The target was the growth inhibitor PemK from Actinomycetes, or possibly one domain of it: MRGDVYVVPTTRGARGHEQRGPRLGVVVQADDLPLSTVVLAPTSRSAPPRIFRPEVQIAGERTCVLVEQLRTVDVGRLGPLVGHLDLADQRSVDLALELVLGLDRPGNG

The starting design was an 86-residue minibinder: MTEKELEKLAKEVNAEVDKFIASKDFNVDADYVDGDEPEEDLPDYLKFTAKIADKFDNAKDPKKKEIYLRGFQKITIAILMRHRAQ

Co-folded model of the target and the binder:
Amino acid sequence: MRGDVYVVPTTRGARGHEQRGPRLGVVVQADDLPLSTVVLAPTSRSAPPRIFRPEVQIAGERTCVLVEQLRTVDVGRLGPLVGHLDLADQRSVDLALELVLGLDRPGNG
Amino acid sequence: MTEKELEKLAKEVNAEVDKFIASKDFNVDADYVDGDEPEEDLPDYLKFTAKIADKFDNAKDPKKKEIYLRGFQKITIAILMRHRAQ
């Protein structure tokens, strides 16, 4: 469901190093689509702040949504559900998506 | 900046982004989950994205800021498209 926050397991991190433990991802795709994959934006508590990285509340903790780092994940690879964004936080993520994808203006310019 | 200078910058930024996307350094790692790495440890495609984002953040002229934003949007979309293909 859009706005749900899942644990997203990973086996690799930065170049030359194994990634640390699992990360969280926010579901950003439309609800009720019969798809085997889901589009997520990862979260981070330590990434540098940027105008396109909205700060949201997940399970009582403030964190940033890395909207510029969207990924697709097979539904079967999702970890546990750990939270859900409130409507204000979902709106902040939507505005950031519009910014990074260029949806805040007409095409071609 | 003059209109000619802005046009030149826009062409340069677009060419830089296009060159990177076509390069071997544009290698999107489908298993990588960013967020907790120092910038020097990021994969090349995220280092490039951060460079463009820094130029956008630091630009004071709104027209320069727009040029870098469009480059940033282009690389962000390219990353997503490459991620799906892998």

The site combined charged and polar loops with a nonpolar helical patch. A binder loop spanning D31 to E37 lay against target R20, S44, S46 and R71. The binder's second helix faced target R50, I51 and F52, and its third covered target L99, V100 and L101 and reached L70. Nothing was measured; all structures and effects on binding were computed. Each mutant was compared with the parent sequence, the best design up to that point.

The predicted call on D57E was enhanced binding. Aspartate, in the second helix, had formed a salt bridge with target R50. Glutamate kept it, packed against target R50 and I51, and hydrogen-bonded to the I51 backbone, although binder A53 lost contact with R50. The extra methylene probably supplied the necessary reach. This mutant became the parent sequence.

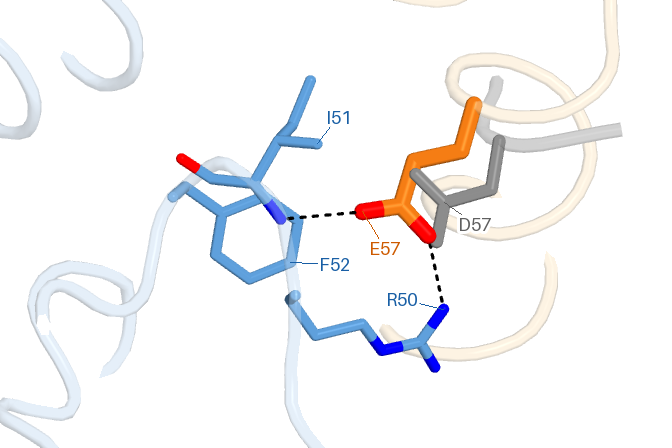
D57E beside target R50, I51 and F52, with the old side chain in gray, the new one in orange and target residues in blue. These views use one predicted model apiece and draw its polar contacts as dashes; some don't hold up in repeat predictions, and the text doesn't count them.

L46F+L69N was predicted to make a far poorer binder than the parent sequence. The leucines, in the second and third helices, had rested on target Q69 and L99 respectively, and the mutant could not be placed reliably. Either added bulk at 46 or a polar amide facing a leucine may have been responsible.

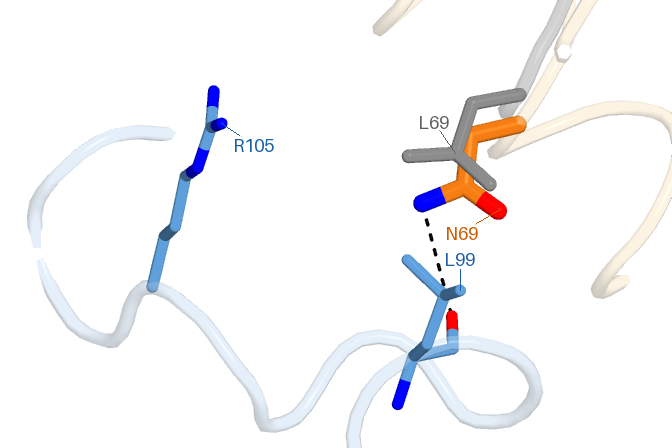
L69N near target L99 and R105.

Next came Q73F+L80D, which greatly worsened modelled binding. In the third helix, Q73 had hydrogen-bonded to the backbone of target L99, while L80 had packed against target L70 and R71. No dependable bound arrangement emerged. Phenylalanine's inability to make that bond and the cost of burying aspartate were both plausible causes.

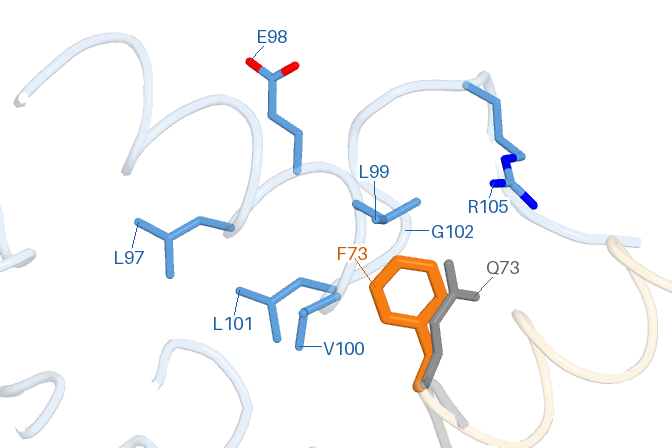
Q73F laid onto the earlier design's pose, beside target L99, V100, L101 and G102.

Computed against the parent sequence, D36Y+Q86R came out about level and was not kept. Loop residue 36 exchanged a hydrogen bond to target S44 for packing against target R20, perhaps an even trade. Terminal residue 86 made no lasting contact in either form.

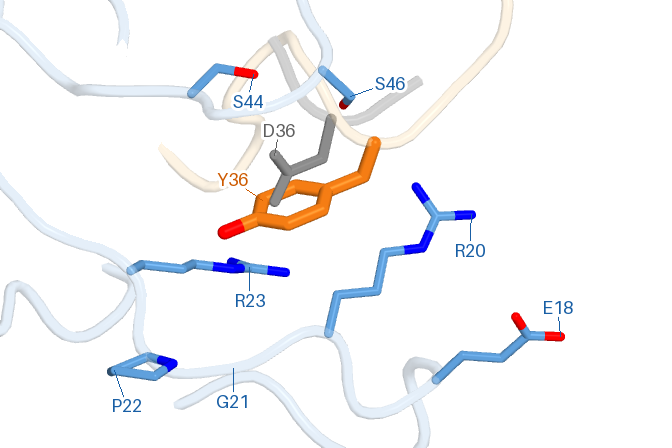
D36Y among target R20, R23, S44 and S46.

The binder was altered by D34I+E37T, and its predicted grip stayed much as it was. Isoleucine packed against target T11, P42 and R71, where aspartate had met Q69, and threonine gave up the salt bridge to target R20. These loop changes may have cancelled or simply mattered little, and neither was retained.

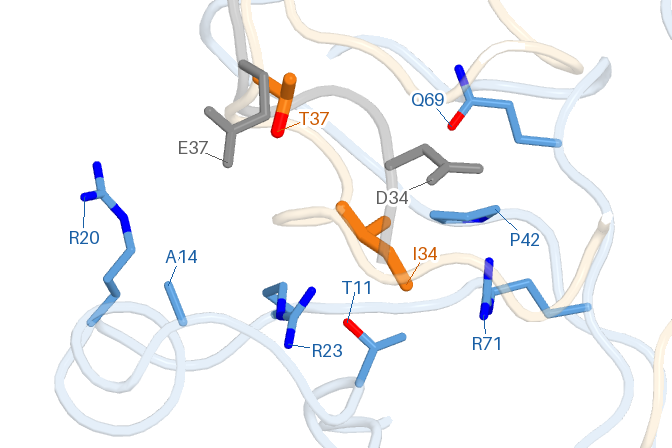
D34I+E37T with target T11, R20, P42, Q69 and R71.

The computed effect of V33E+R70E was roughly neutral, so the parent sequence stood. Loop residue V33 had leaned on target R23, whereas glutamate only grazed R15. In the third helix, R70E removed a positive charge near target R105 but formed no stable contact of its own.

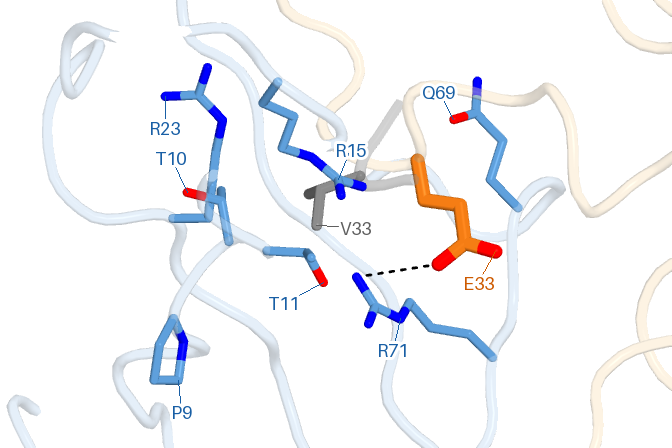
V33E near target T10, R15 and R23.

For D36L+L80R, the prediction was sharply reduced binding. The mutations removed the side chain bonded to target S44 and the leucine lying on target L70 and R71, and no trustworthy pose resulted. Since position 36 had tolerated tyrosine, suspicion fell on the charge at 80, though it was not tested alone.

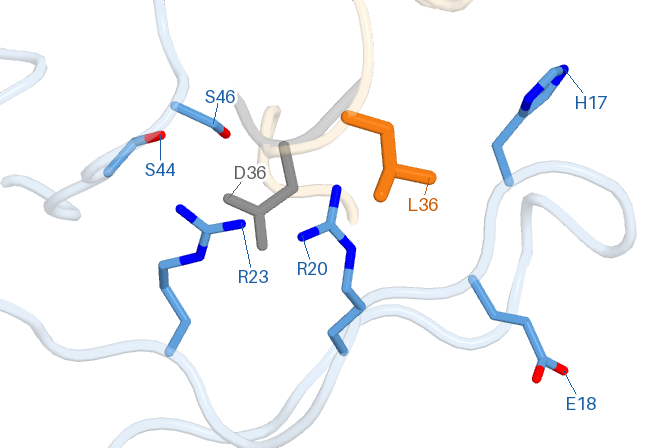
D36L near target R20, S44 and S46.

E37Q+T49Q gave a better predicted binder and became the parent sequence. In the second helix, threonine had scarcely reached target E68; the longer glutamine packed against it and hydrogen-bonded to its backbone. In the loop, Q37 lost the salt bridge to target R20, which made position 49 the likelier source of the gain.

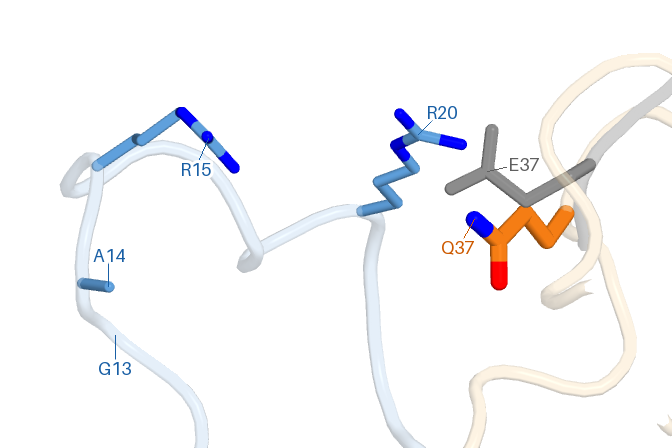
E37Q near target A14, R15 and R20.

Then came the reversal Q37E, which left modelled binding about the same. Glutamate regained the salt bridge to target R20 and added a hydrogen bond to target H17, possibly earning little because water competes for such groups. This pointed to T49Q as the useful half of the preceding pair. Q37 stayed.

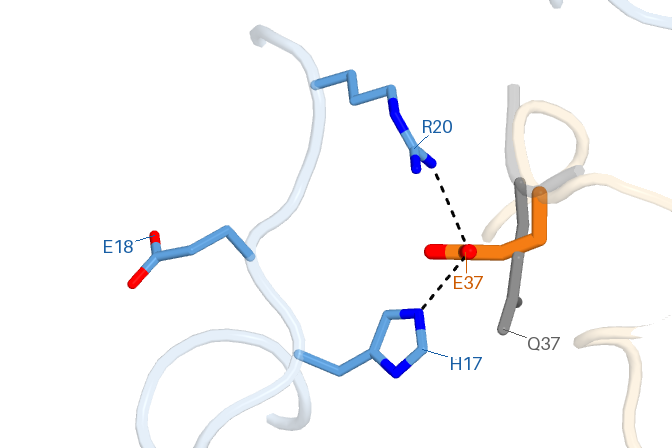
Q37E beside target H17, E18 and R20.

Against the parent sequence, the computed outcome of A50E+Q73I was negative. Binder E50, in the second helix, formed salt bridges with target R50 and R53 but sat near the like charge of target E68. Isoleucine at 73 still packed around target V100 but lost the hydrogen bond to the L99 backbone. Either penalty could have outweighed the new bridges.

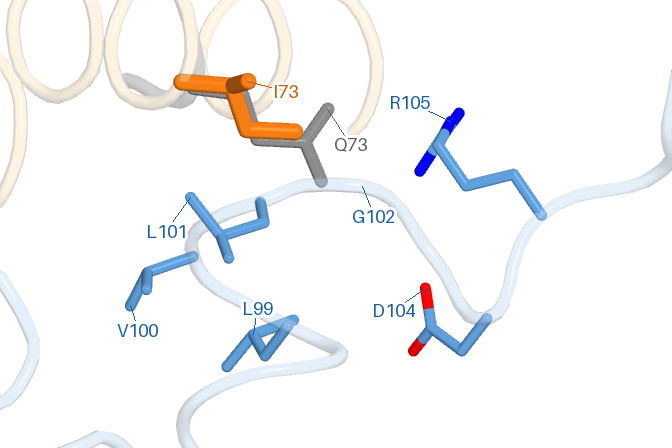
Q73I against target L99, V100, L101 and G102.

Altering the binder by D31N+R70G left its expected hold essentially unchanged. N31 settled against target T11, which aspartate had only brushed. Glycine at 70 removed both a salt bridge to target D104 and a repulsion from target R105, effects that may have offset each other. Neither mutation was carried forward.

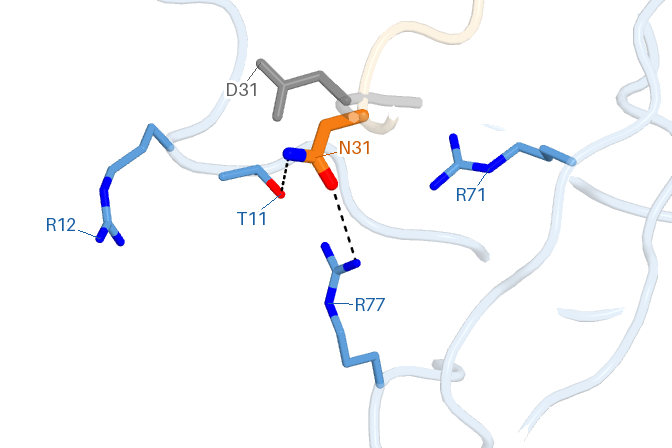
D31N among target T11, R12, R71 and R77.

The predicted effect of Y32A+R84A was favorable, and both mutations entered the parent sequence. Tyrosine had packed against target V8, P42 and R71; alanine instead bonded to R71 through its own backbone. The binder shifted, and its D31 gained hydrogen bonds to target T11 and R23 while the loop lost those to S44. Position 84, in the third helix, only skimmed target T72 before and after. Reseating of the loop may have explained the gain, but neither mutation was isolated.

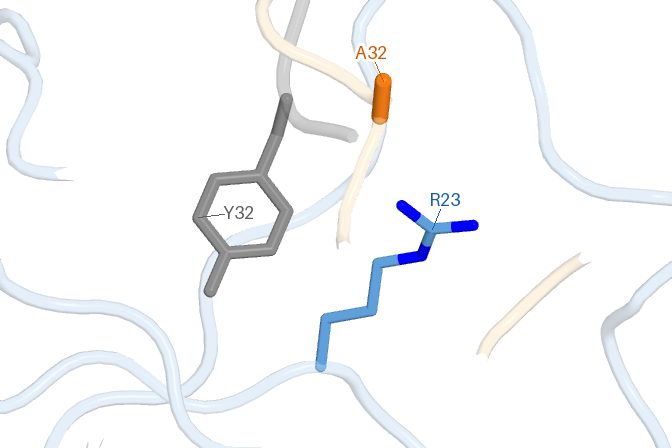
Y32A near target R23, with the old binder laid onto the new pose.

The predicted call on G35H+L46E+T76L+H83L was much weaker binding. Histidine put a ring against target P42, L66 and Q69 where glycine had no side chain. The pose moved, and binder A30 and D31 lost hydrogen bonds to target R71 and T11. The helical positions kept their packing partners, although residue 83 lost its backbone bond to target T72. Crowding at 35 was one possible cause among several.

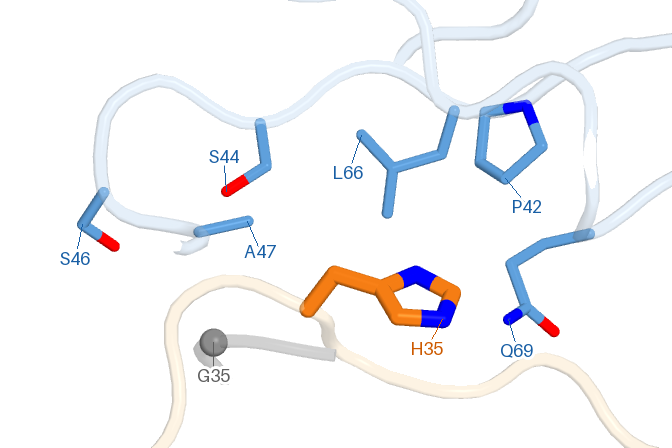
G35H among target P42, S44, L66 and Q69.

A32Y+D34G+I77R+L80F was expected to bind better than the parent sequence, and replaced it. F80 extended leucine's contacts with target L70 and R71 to V39 and T72, suggesting room for a larger nonpolar group. Binder R77 preserved the packing on target L101 and added a hydrogen bond to its backbone. G34 surrendered a salt bridge to target R53, and the restored Y32 kept the backbone bond to R71. In the shifted pose, the loop backbone also bonded to target R77 and S44. The credit could not be divided among the mutations.

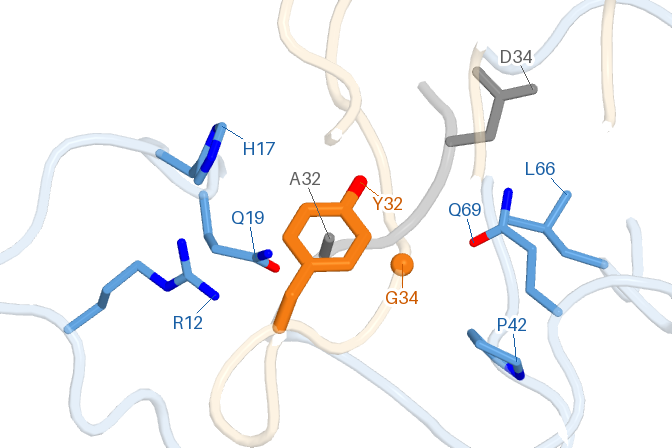
D34G+A32Y near target R12, P42, L66 and Q69, with the old binder laid onto the new pose.

There followed Q49Y+A53G, which markedly worsened computed binding. Tyrosine reproduced glutamine's contacts with target E68, but glycine lost alanine's contact with target F52, and the binder loop lost bonds to target T11, R12 and R77. Glycine may also have destabilized the second helix; the local contacts alone hardly explained so large a drop.

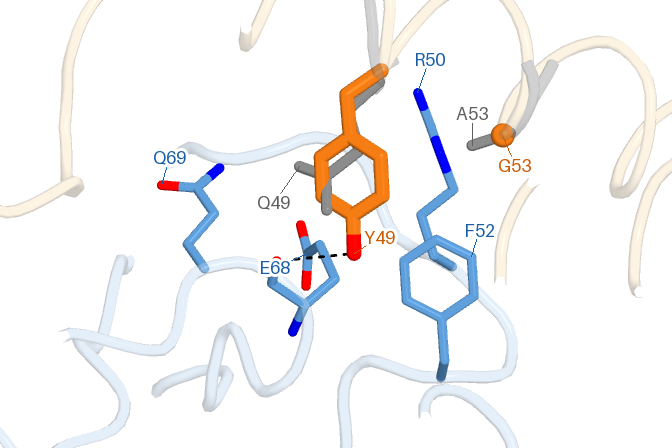
Q49Y+A53G beside target R50, F52, E68 and Q69.

Computed against the parent sequence, G35E+Q49M was strongly negative for binding. E35 formed a salt bridge with target R53, but approached the like charge of target E68 and lost glycine's backbone bond to S44. Methionine touched E68 without glutamine's hydrogen bond, and the pose shifted. As with histidine, a side chain at 35 may have displaced the loop.

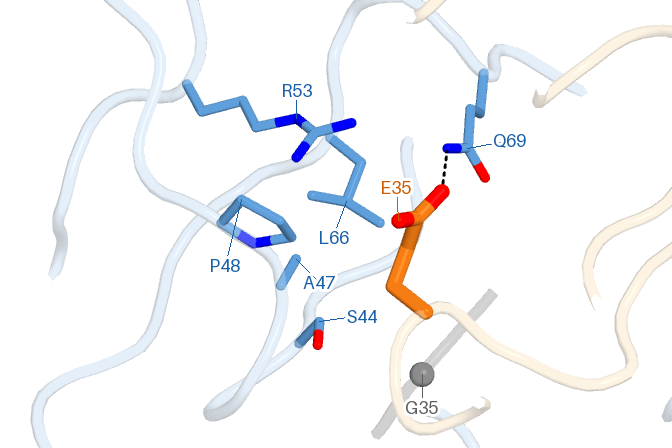
G35E near target S44, A47, R53 and Q69, with the old binder laid onto the new pose.

The binder was altered by D31Q+F72I+Q73F+T76N, and its predicted grip loosened greatly. D31 had hydrogen-bonded to target T11, while F72, Q73 and T76 had together surrounded target V100. The mutant had no convincing placement, plausibly because so much of the third helix's binding face changed at once.

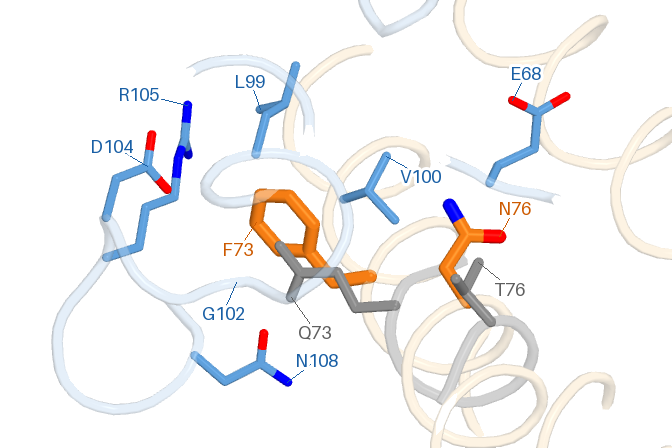
Q73F+T76N near target E68, L99, V100 and G102.

The best design of the series carried D34G+E37Q+T49Q+D57E+I77R+L80F+R84A and was predicted to bind far better than the start: MTEKELEKLAKEVNAEVDKFIASKDFNVDADYVGGDQPEEDLPDYLKFQAKIADKFENAKDPKKKEIYLRGFQKITRAIFMRHAAQ

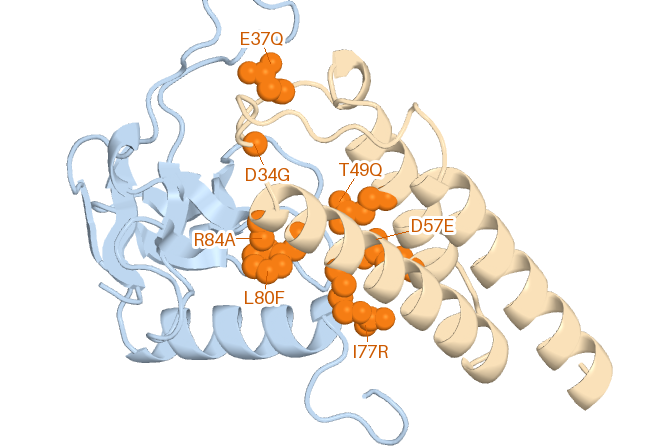
The final complex, with the target in pale blue, the binder in pale orange and side chains that differ from the start as orange spheres.

The predictions favored side chains that both packed against the target and hydrogen-bonded to its backbone. The clearest cases were binder E57, which reached target I51 while pairing with R50, and binder Q49 at target E68. Binder Q73 and R77 made similar bonds to target L99 and L101, although their evidence came only from combined mutations. With the same caution, the preferred nonpolar face comprised binder L46, A53, L69 and F72, supported by T76, with a large uncharged residue at 80 against target V39 and L70.

The binder loop held on largely through its backbone and fared best with glycine at 35, while positions 31 to 34, 36 and 37 accepted varied side chains. The changes to avoid, judging from the poorer mutants, were a bulky residue at 35, a charge at 80, glycine at 53 and a nonpolar replacement for Q73. Despite the target's many arginines, an added salt bridge was not in itself enough to improve predicted binding.